The target is YM304_28480, a small protein of the UPF0434 family from Actinomycetota, and the binder is a nanobody.

Target sequence: MTLSADLLSILACPDDHGPLYYIESESVLYNPRLTRTYAVRDGIPVMLIDEATTVDAAEHDRLMQIVESDGIAPTFAD

Starting nanobody: QVQLVETGGGLVQPGGSLRLSCTASGFISSIGYVTWYRQAPGKQRELVAVIFLGSGAPNYTDSVRGRFTISRDNTKNMVYLQMNSLKPEDTAVYYCNVDDDDSWGQGTQVTVSS

Backbone model:
């Protein structure tokens, strides 16, 4: 199950309040500023700082490659 | 199966305030989310606000940001929509929903008229 476009359009990082990338193939909402993933489980975003995963530089590069290759837009424009 | 009951609607003057309540009968995941939608006559249902139940983080559409506040009571399985500075264009039936499920309550009518 995928997140609706309406909900995606207002999703913000619970920490810095900025936009996220929904990387559906990885089932995560990604914050490239804090290098932090929030899981999406059965269409439900887990918007909990305590359960988020901070990734290293190699994983950041991998995730941003997917964003670029799949043409993923941020949830909203800054 | 979660049943939702919206209450708190009414008739108010422009600039007035109302607080809507969304009461769920059933289990709500601590990691899920509650949304408020509204539907004015002849229009499509539109998203108003969201609150994530785990973090308590809210967000809003631009048309209500700064005027509406979504919140929850962790102990009562309730979510609220505080609506301030109401305008005639806020007139609609308001619905809450859990995890964007296909099940909808009856809604609560909000009418803003002078």
């Amino acid at each position: 199950m995928t997140l609706s476009a309406d909900l995606l359009s207002i999703l913000a990082c619970p920490d810095d309040h900025g936009p996220l990338y929904y990387i559906e193939s990885e089932s995560v909402l990604y914050n490239p500023r804090l290098t932090r993933t929030y899981a999406v489980r059965d269409g439900i975003p887990v918007m909990l700082i305590d359960e988020a995963t901070t990734v290293d530089a190699a994983e950041h590069d991998r995730l941003m490659q997917i964003v670029e290759s799949d043409g993923i837009a941020p949830t909203f424009a800054d | 199966q979660v049943q939702l009951v919206e209450t708190g609607g009414g008739l108010v003057q422009p600039g007035g305030s109302l607080r809507l309540s969304c009461t769920a009968s059933g289990f709500i995941s601590s990691i899920g989310y509650v949304t408020w939608y509204r539907q004015a006559p002849g229009k499509q249902r539109e998203l108003v606000a969201v609150i994530f139940l785990g973090s308590g983080a809210p967000n809003y559409t631009d048309s209500v940001r700064g005027r509406f506040t979504i919140s929850r009571d962790n102990t009562k399985n309730m979510v609220y929509l505080q609506m301030n500075s109401l305008k005639p264009e806020d007139t609609a039936v308001y619905y809450c929903n859990v995890d964007d499920d296909d099940s909808w309550g009856q809604g609560t009518q909000v009418t803003v008229s002078s």

The site is largely hydrophobic. A helix of the target supplies Asp6, Leu7 and Ile10, while loops supply Ser4, Leu11, Ala12, Pro14 and the stretch from Gly43 to Leu48. Residues are numbered sequentially along each chain, with no antibody numbering scheme. All structures and effects described here come from computer prediction, and none has been confirmed by experiment.

At the start, the binder's CDR1 rests Ile31 on target Val46, and Tyr33 on target Leu7, Ile44 and Pro45. Framework Leu47 lies against the target's helix, CDR2 reaches both helix and loops, and CDR3 meets target Ile44. Each variant is made from the best design so far, called the incumbent, and is compared with it.

The first edit is F52W, in CDR2, where the binder's Phe52 sits against target Leu11, Pro45 and Met47. It is expected to reduce affinity, and the starting design remains the incumbent. The variant cannot be placed on the target with confidence, so there are no new contacts to read. Tryptophan's double ring may fit poorly where a single ring sat.

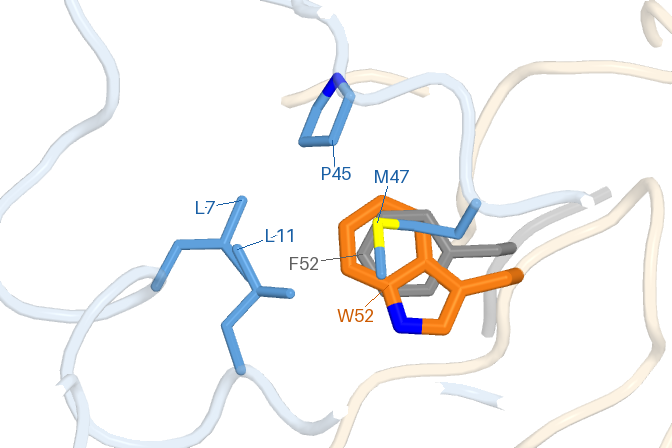
F52W beside target Leu7, Leu11, Pro45 and Met47, with the old side chain in gray, the new one in orange and target residues in blue. Throughout, dashed lines are the polar contacts of just the one model drawn; the discussion ignores those that don't recur across predictions.

G32S adds a small polar side chain in CDR1, where the binder's Gly32 only grazes target Ile44. The modelled interaction gets weaker, and no reliable pose emerges. Glycine can adopt backbone angles that other residues find costly, so the loop may depend on it for its shape, or may simply lack room here.

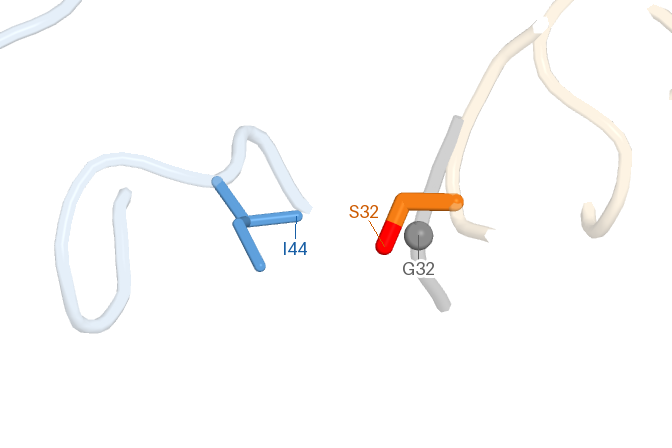
G32S shown with target Ile44.

In CDR2, the binder's Val50 presses on Leu7 and Ile10 of the target's helix, and V50I lengthens it by one carbon. This is predicted to be harmful, leaving the binding arrangement uncertain. Isoleucine is just as suited to a greasy surface, so shape is the likelier problem: it adds bulk while staying rigidly branched next to the backbone.

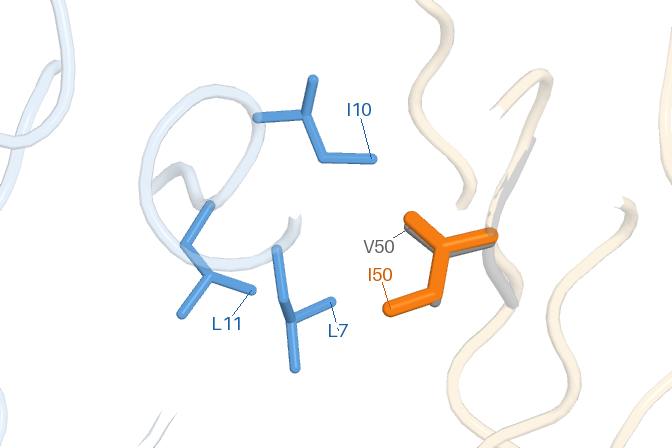
V50I with target Leu7, Ile10 and Leu11.

D99P replaces the CDR3 aspartate that leans on target Ile44. The edit is predicted to be harmless but brings no clear gain, so it is not kept. Pro99 touches target Met1 instead. The binder's Ser55 picks up target Leu48, while its Asn59 meets target Leu11 and moves its hydrogen bond from the backbone of Ile10 to that of Ala12. These shifts seem to balance out, suggesting that the aspartate's charge is not essential.

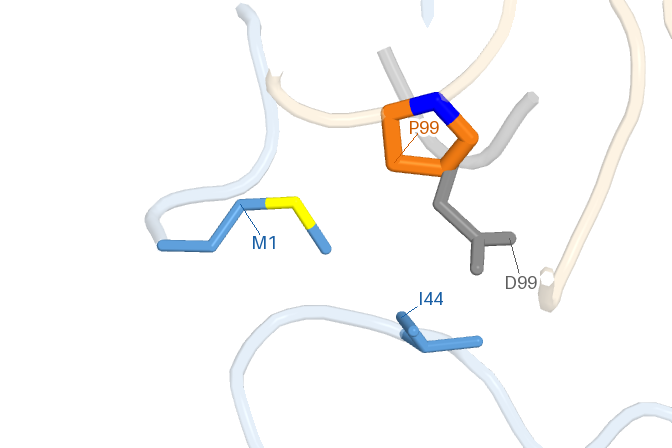
D99P with target Met1 and Ile44.

V50L tries leucine in place of the valine that lies on target Leu7 and Ile10. The modelled interaction stays about as strong, and valine is retained. Leu50 holds only Leu7, with the binder's Thr61 now reaching Ile10. Binder Asn59 again contacts Leu11 and trades the Ile10 backbone for that of Ala12, while Asp99 leaves target Ile44. Leucine branches farther from the backbone than isoleucine, which may let the interface adjust around it.

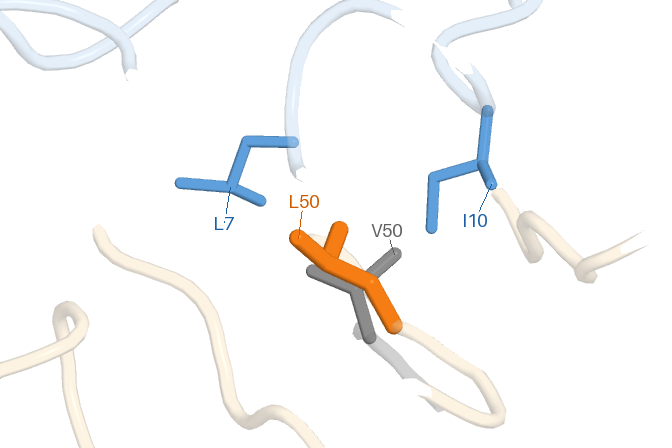
V50L with target Leu7 and Ile10.

The binder's Gly54, in CDR2, makes only glancing contact with target Leu48, and G54Y gives it an aromatic ring. Affinity is expected to fall, and the prediction does not settle on a trustworthy complex. A broad, stiff ring may be hard to accommodate beside this target loop, though there are no contacts to confirm that.

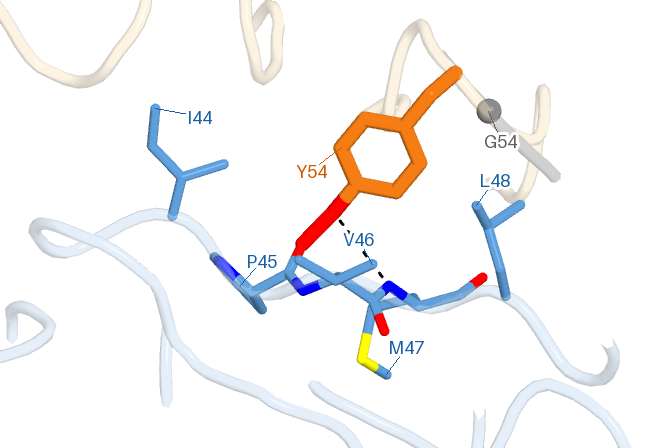
G54Y with the target stretch from Ile44 to Leu48.

A57P alters a CDR2 alanine that just brushes target Pro14. It is expected to enhance affinity, and this variant becomes the incumbent. Pro57 now rests properly on Pro14. Elsewhere in the binder, framework Tyr37 reaches target Asp6, and Asn59 shifts its hydrogen bond from the Ile10 backbone to that of Ala12. The Ser55 side chain gives up its bond to the backbone of target Met47, and Asp99 loses target Ile44. Proline probably helps by adding nonpolar contact and stiffening the loop. The Asn59 shift is a less convincing explanation, since it also occurs in the neutral variants.

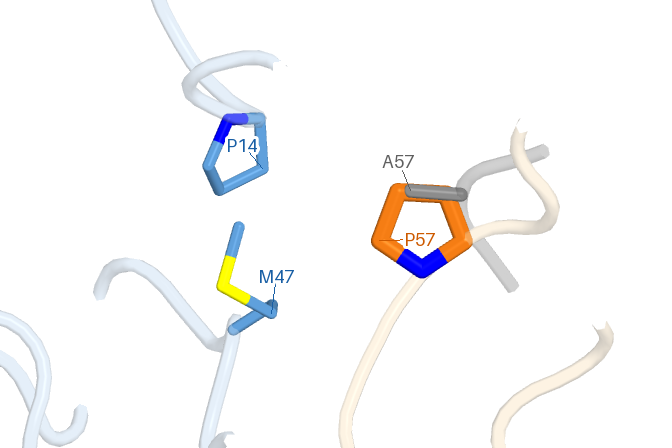
A57P with target Pro14 and Met47.

With Pro57 in place, G32L puts a large hydrophobic residue at the CDR1 glycine that skims target Ile44. The modelled interaction gets much weaker, with no dependable pose. Since a small polar residue and a larger nonpolar one both cost something here, the position probably needs glycine's compactness or backbone freedom.

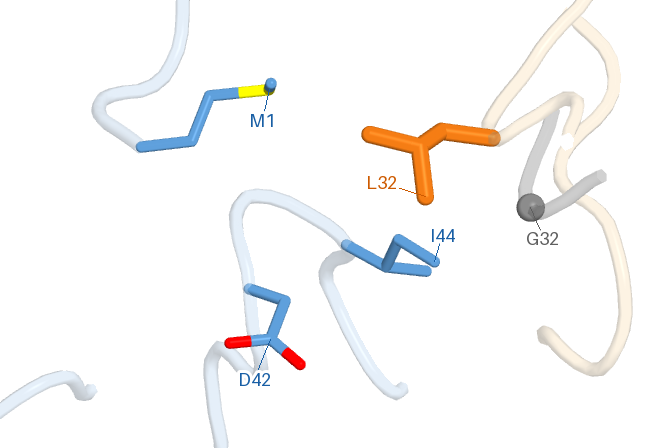
G32L with target Met1, Asp42 and Ile44.

F52Y adds a hydroxyl to the binder's Phe52, which in the incumbent lies against target Leu11 and Pro45. The edit is predicted to be very harmful, and the complex can no longer be modelled confidently. The hydroxyl may lengthen the ring too much, or be buried among nonpolar groups with no hydrogen-bond partner to replace water.

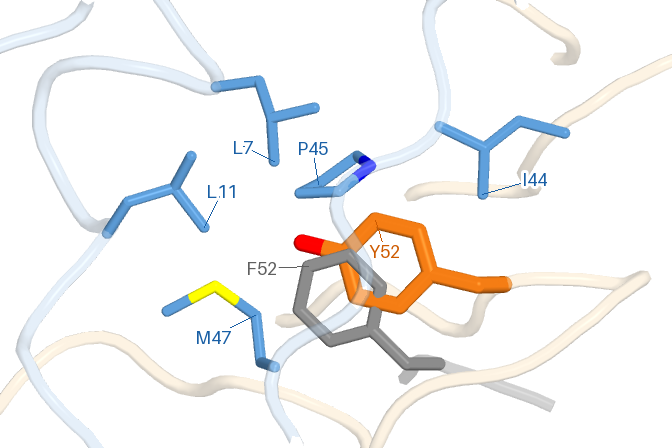
F52Y with target Leu7, Leu11, Ile44, Pro45 and Met47.

S55Y changes a CDR2 serine whose side chain now hydrogen-bonds to the backbone of target Pro45, and whose own backbone bonds to that of target Met47. It is expected to reduce affinity. Tyr55 keeps neither bond and makes only faint contact with Met47 and Leu48. Serine's short reach probably lets the two backbones approach closely, whereas tyrosine carries its hydroxyl too far out to do the same job.

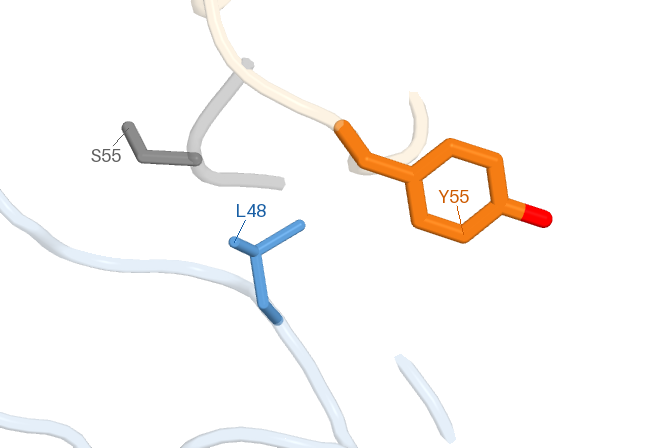
S55Y with target Leu48, the old binder laid onto the new pose.

V50Q places a polar amide where the binder's valine covers target Leu7 and Ile10. The modelled interaction weakens sharply, and no convincing pose is found. Those target side chains offer no hydrogen bonds, so burying glutamine against them is probably costly. Taken with isoleucine and leucine, this suggests that the position needs both nonpolar character and a suitable shape.

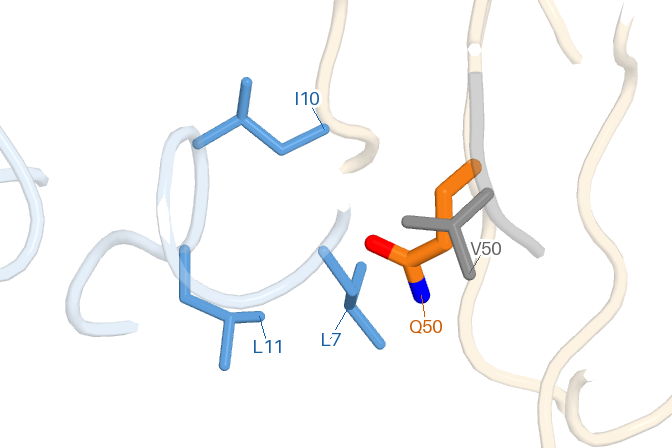
V50Q with target Leu7, Ile10 and Leu11.

F52I swaps the binder's ring on target Leu11 and Pro45 for a branched aliphatic side chain. A large drop in affinity is expected, and the nanobody's placement becomes uncertain. Hydrophobicity alone appears insufficient, perhaps because isoleucine lacks the reach and flat face that let phenylalanine span both target residues.

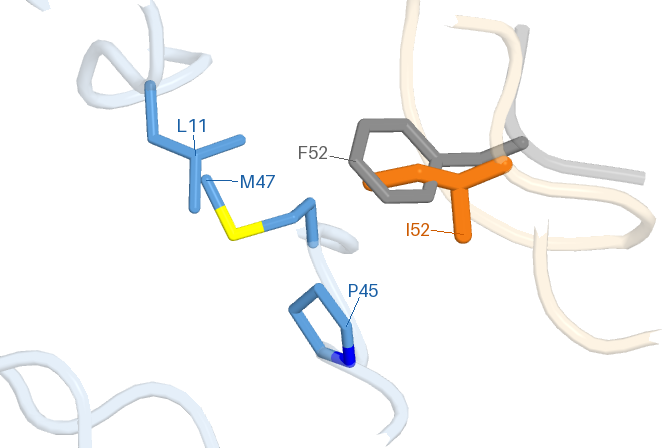
F52I with target Leu11, Pro45 and Met47.

G54R brings a long, positively charged side chain to the CDR2 glycine at the fringe of target Leu48. It is predicted to be helpful, and the incumbent now carries A57P/G54R. Arg54 still hardly touches Leu48, and no contacts are gained elsewhere, so the contacts do not explain the result. A flexible side chain may escape into solvent more easily than tyrosine, although tyrosine was tested before Pro57 was present.

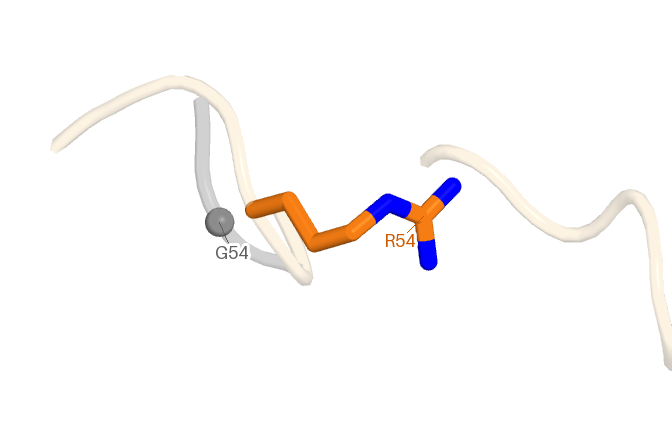
G54R, with no target residue close enough to be drawn.

D99E lengthens the binder's Asp99, which has no steady contact with the target in this incumbent. The modelled interaction gets stronger, and the edit joins the other two in a new incumbent. Glu99 lies against target Ile44, and the binder's Tyr33 regains its contact with that residue. The charge is unchanged, so the likely benefit is reach: the extra methylene can meet isoleucine while the carboxylate stays wet.

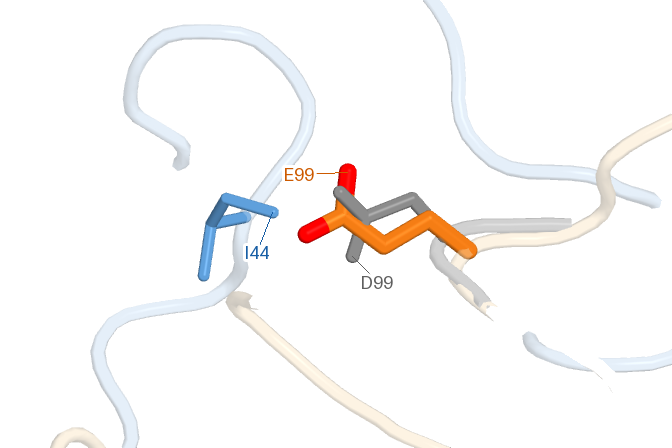
D99E with target Ile44.

Y33W enlarges the CDR1 tyrosine that bridges target Leu7 and Ile44. This is predicted to do considerable harm. Trp33 keeps both partners and adds target Leu3 and Pro45, while binder Ser55 reaches Val46 and Pro57 reaches Met47. However, the binder's Tyr37 loses target Asp6, its Leu47 loses Leu7, and its Glu99 loses Ile44. The larger ring seems to tilt the framework away from the helix, a reminder that a residue can gain contacts at the expense of the whole interface.

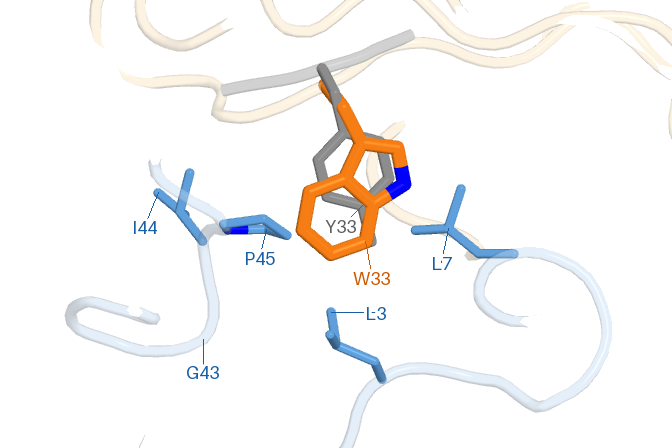
Y33W with target Leu3, Leu7, Gly43, Ile44 and Pro45.

S55H puts an imidazole ring at the binder serine that bonds to the backbones of target Pro45 and Met47. The modelled interaction gets weaker. His55 preserves the backbone pairing with Met47 and rests on target Ile44, and binder Phe52 picks up Met47, but the bond to Pro45 is gone. Tyrosine loses that bond too, which suggests that a short hydroxyl is worth more here than extra surface.

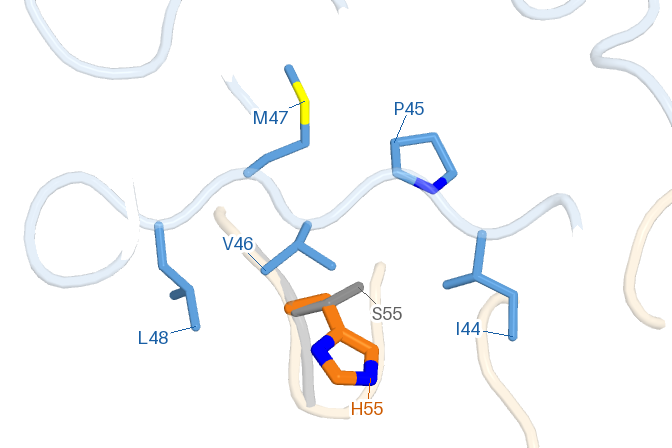
S55H with the target stretch from Ile44 to Leu48.

F52W is now tried in the A57P/G54R/D99E background, where the binder's Phe52 still sits on target Leu11 and Pro45. It is expected to reduce affinity greatly, and the incumbent stands. This time there is a pose to inspect, in which Trp52 keeps both partners and adds target Leu7, while binder Pro57 reaches Met47. Binder Tyr37 loses target Asp6, and Asn59 returns its hydrogen bond from Ala12 to Ile10. The bigger ring apparently disturbs how its neighbours sit. As no replacement tried matches phenylalanine, this spot seems to select for its particular shape and nonpolar edge.

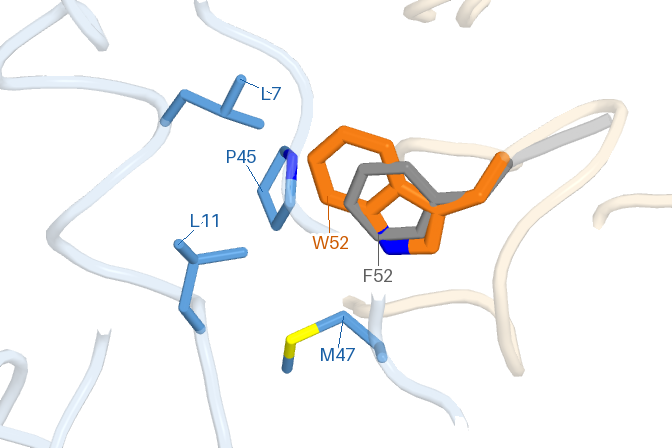
F52W with target Leu7, Leu11, Pro45 and Met47.

The best design overall is G54R/A57P/D99E. It is predicted to bind far more strongly than the starting nanobody, although the modelled interface is only moderately confident.

Final nanobody: QVQLVETGGGLVQPGGSLRLSCTASGFISSIGYVTWYRQAPGKQRELVAVIFLRSGPPNYTDSVRGRFTISRDNTKNMVYLQMNSLKPEDTAVYYCNVEDDDSWGQGTQVTVSS

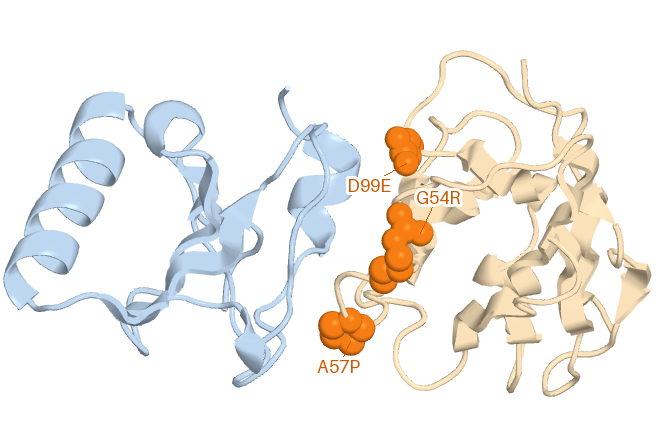
The whole final complex, with the target in pale blue, the binder in pale orange and the side chains that differ from the start as orange spheres.

The predictions favor a binder that covers this target's hydrophobic patch with closely fitting side chains. That means a compact nonpolar residue at binder position 50 for target Leu7 and Ile10, with valine or leucine serving about equally. It also means Phe52 for target Leu11 and Pro45, and Tyr33 for target Leu7 and Ile44. Around this core, they favor Ser55 for bonding to the target's backbone at Pro45 and Met47, Pro57 against target Pro14, and Glu99 for reaching target Ile44. Glycine is preferred at binder position 32 and arginine at 54, the latter for no clear structural reason.

The binder's Tyr37 and Leu47 also lie on the target's helix, its Asn59 contacts Ile10 and Leu11 and bonds to the Ala12 backbone, and its Asp100 hydrogen-bonds to Ser4. These positions are never varied, so their preferences remain open.

The predictions argue against tryptophan at binder position 33, any of the tested replacements for Gly32 or Phe52, isoleucine or a polar amide at 50, tyrosine at 54, and bulky rings at 55. On this surface they reward small gains in fit around the edges, with the core left intact.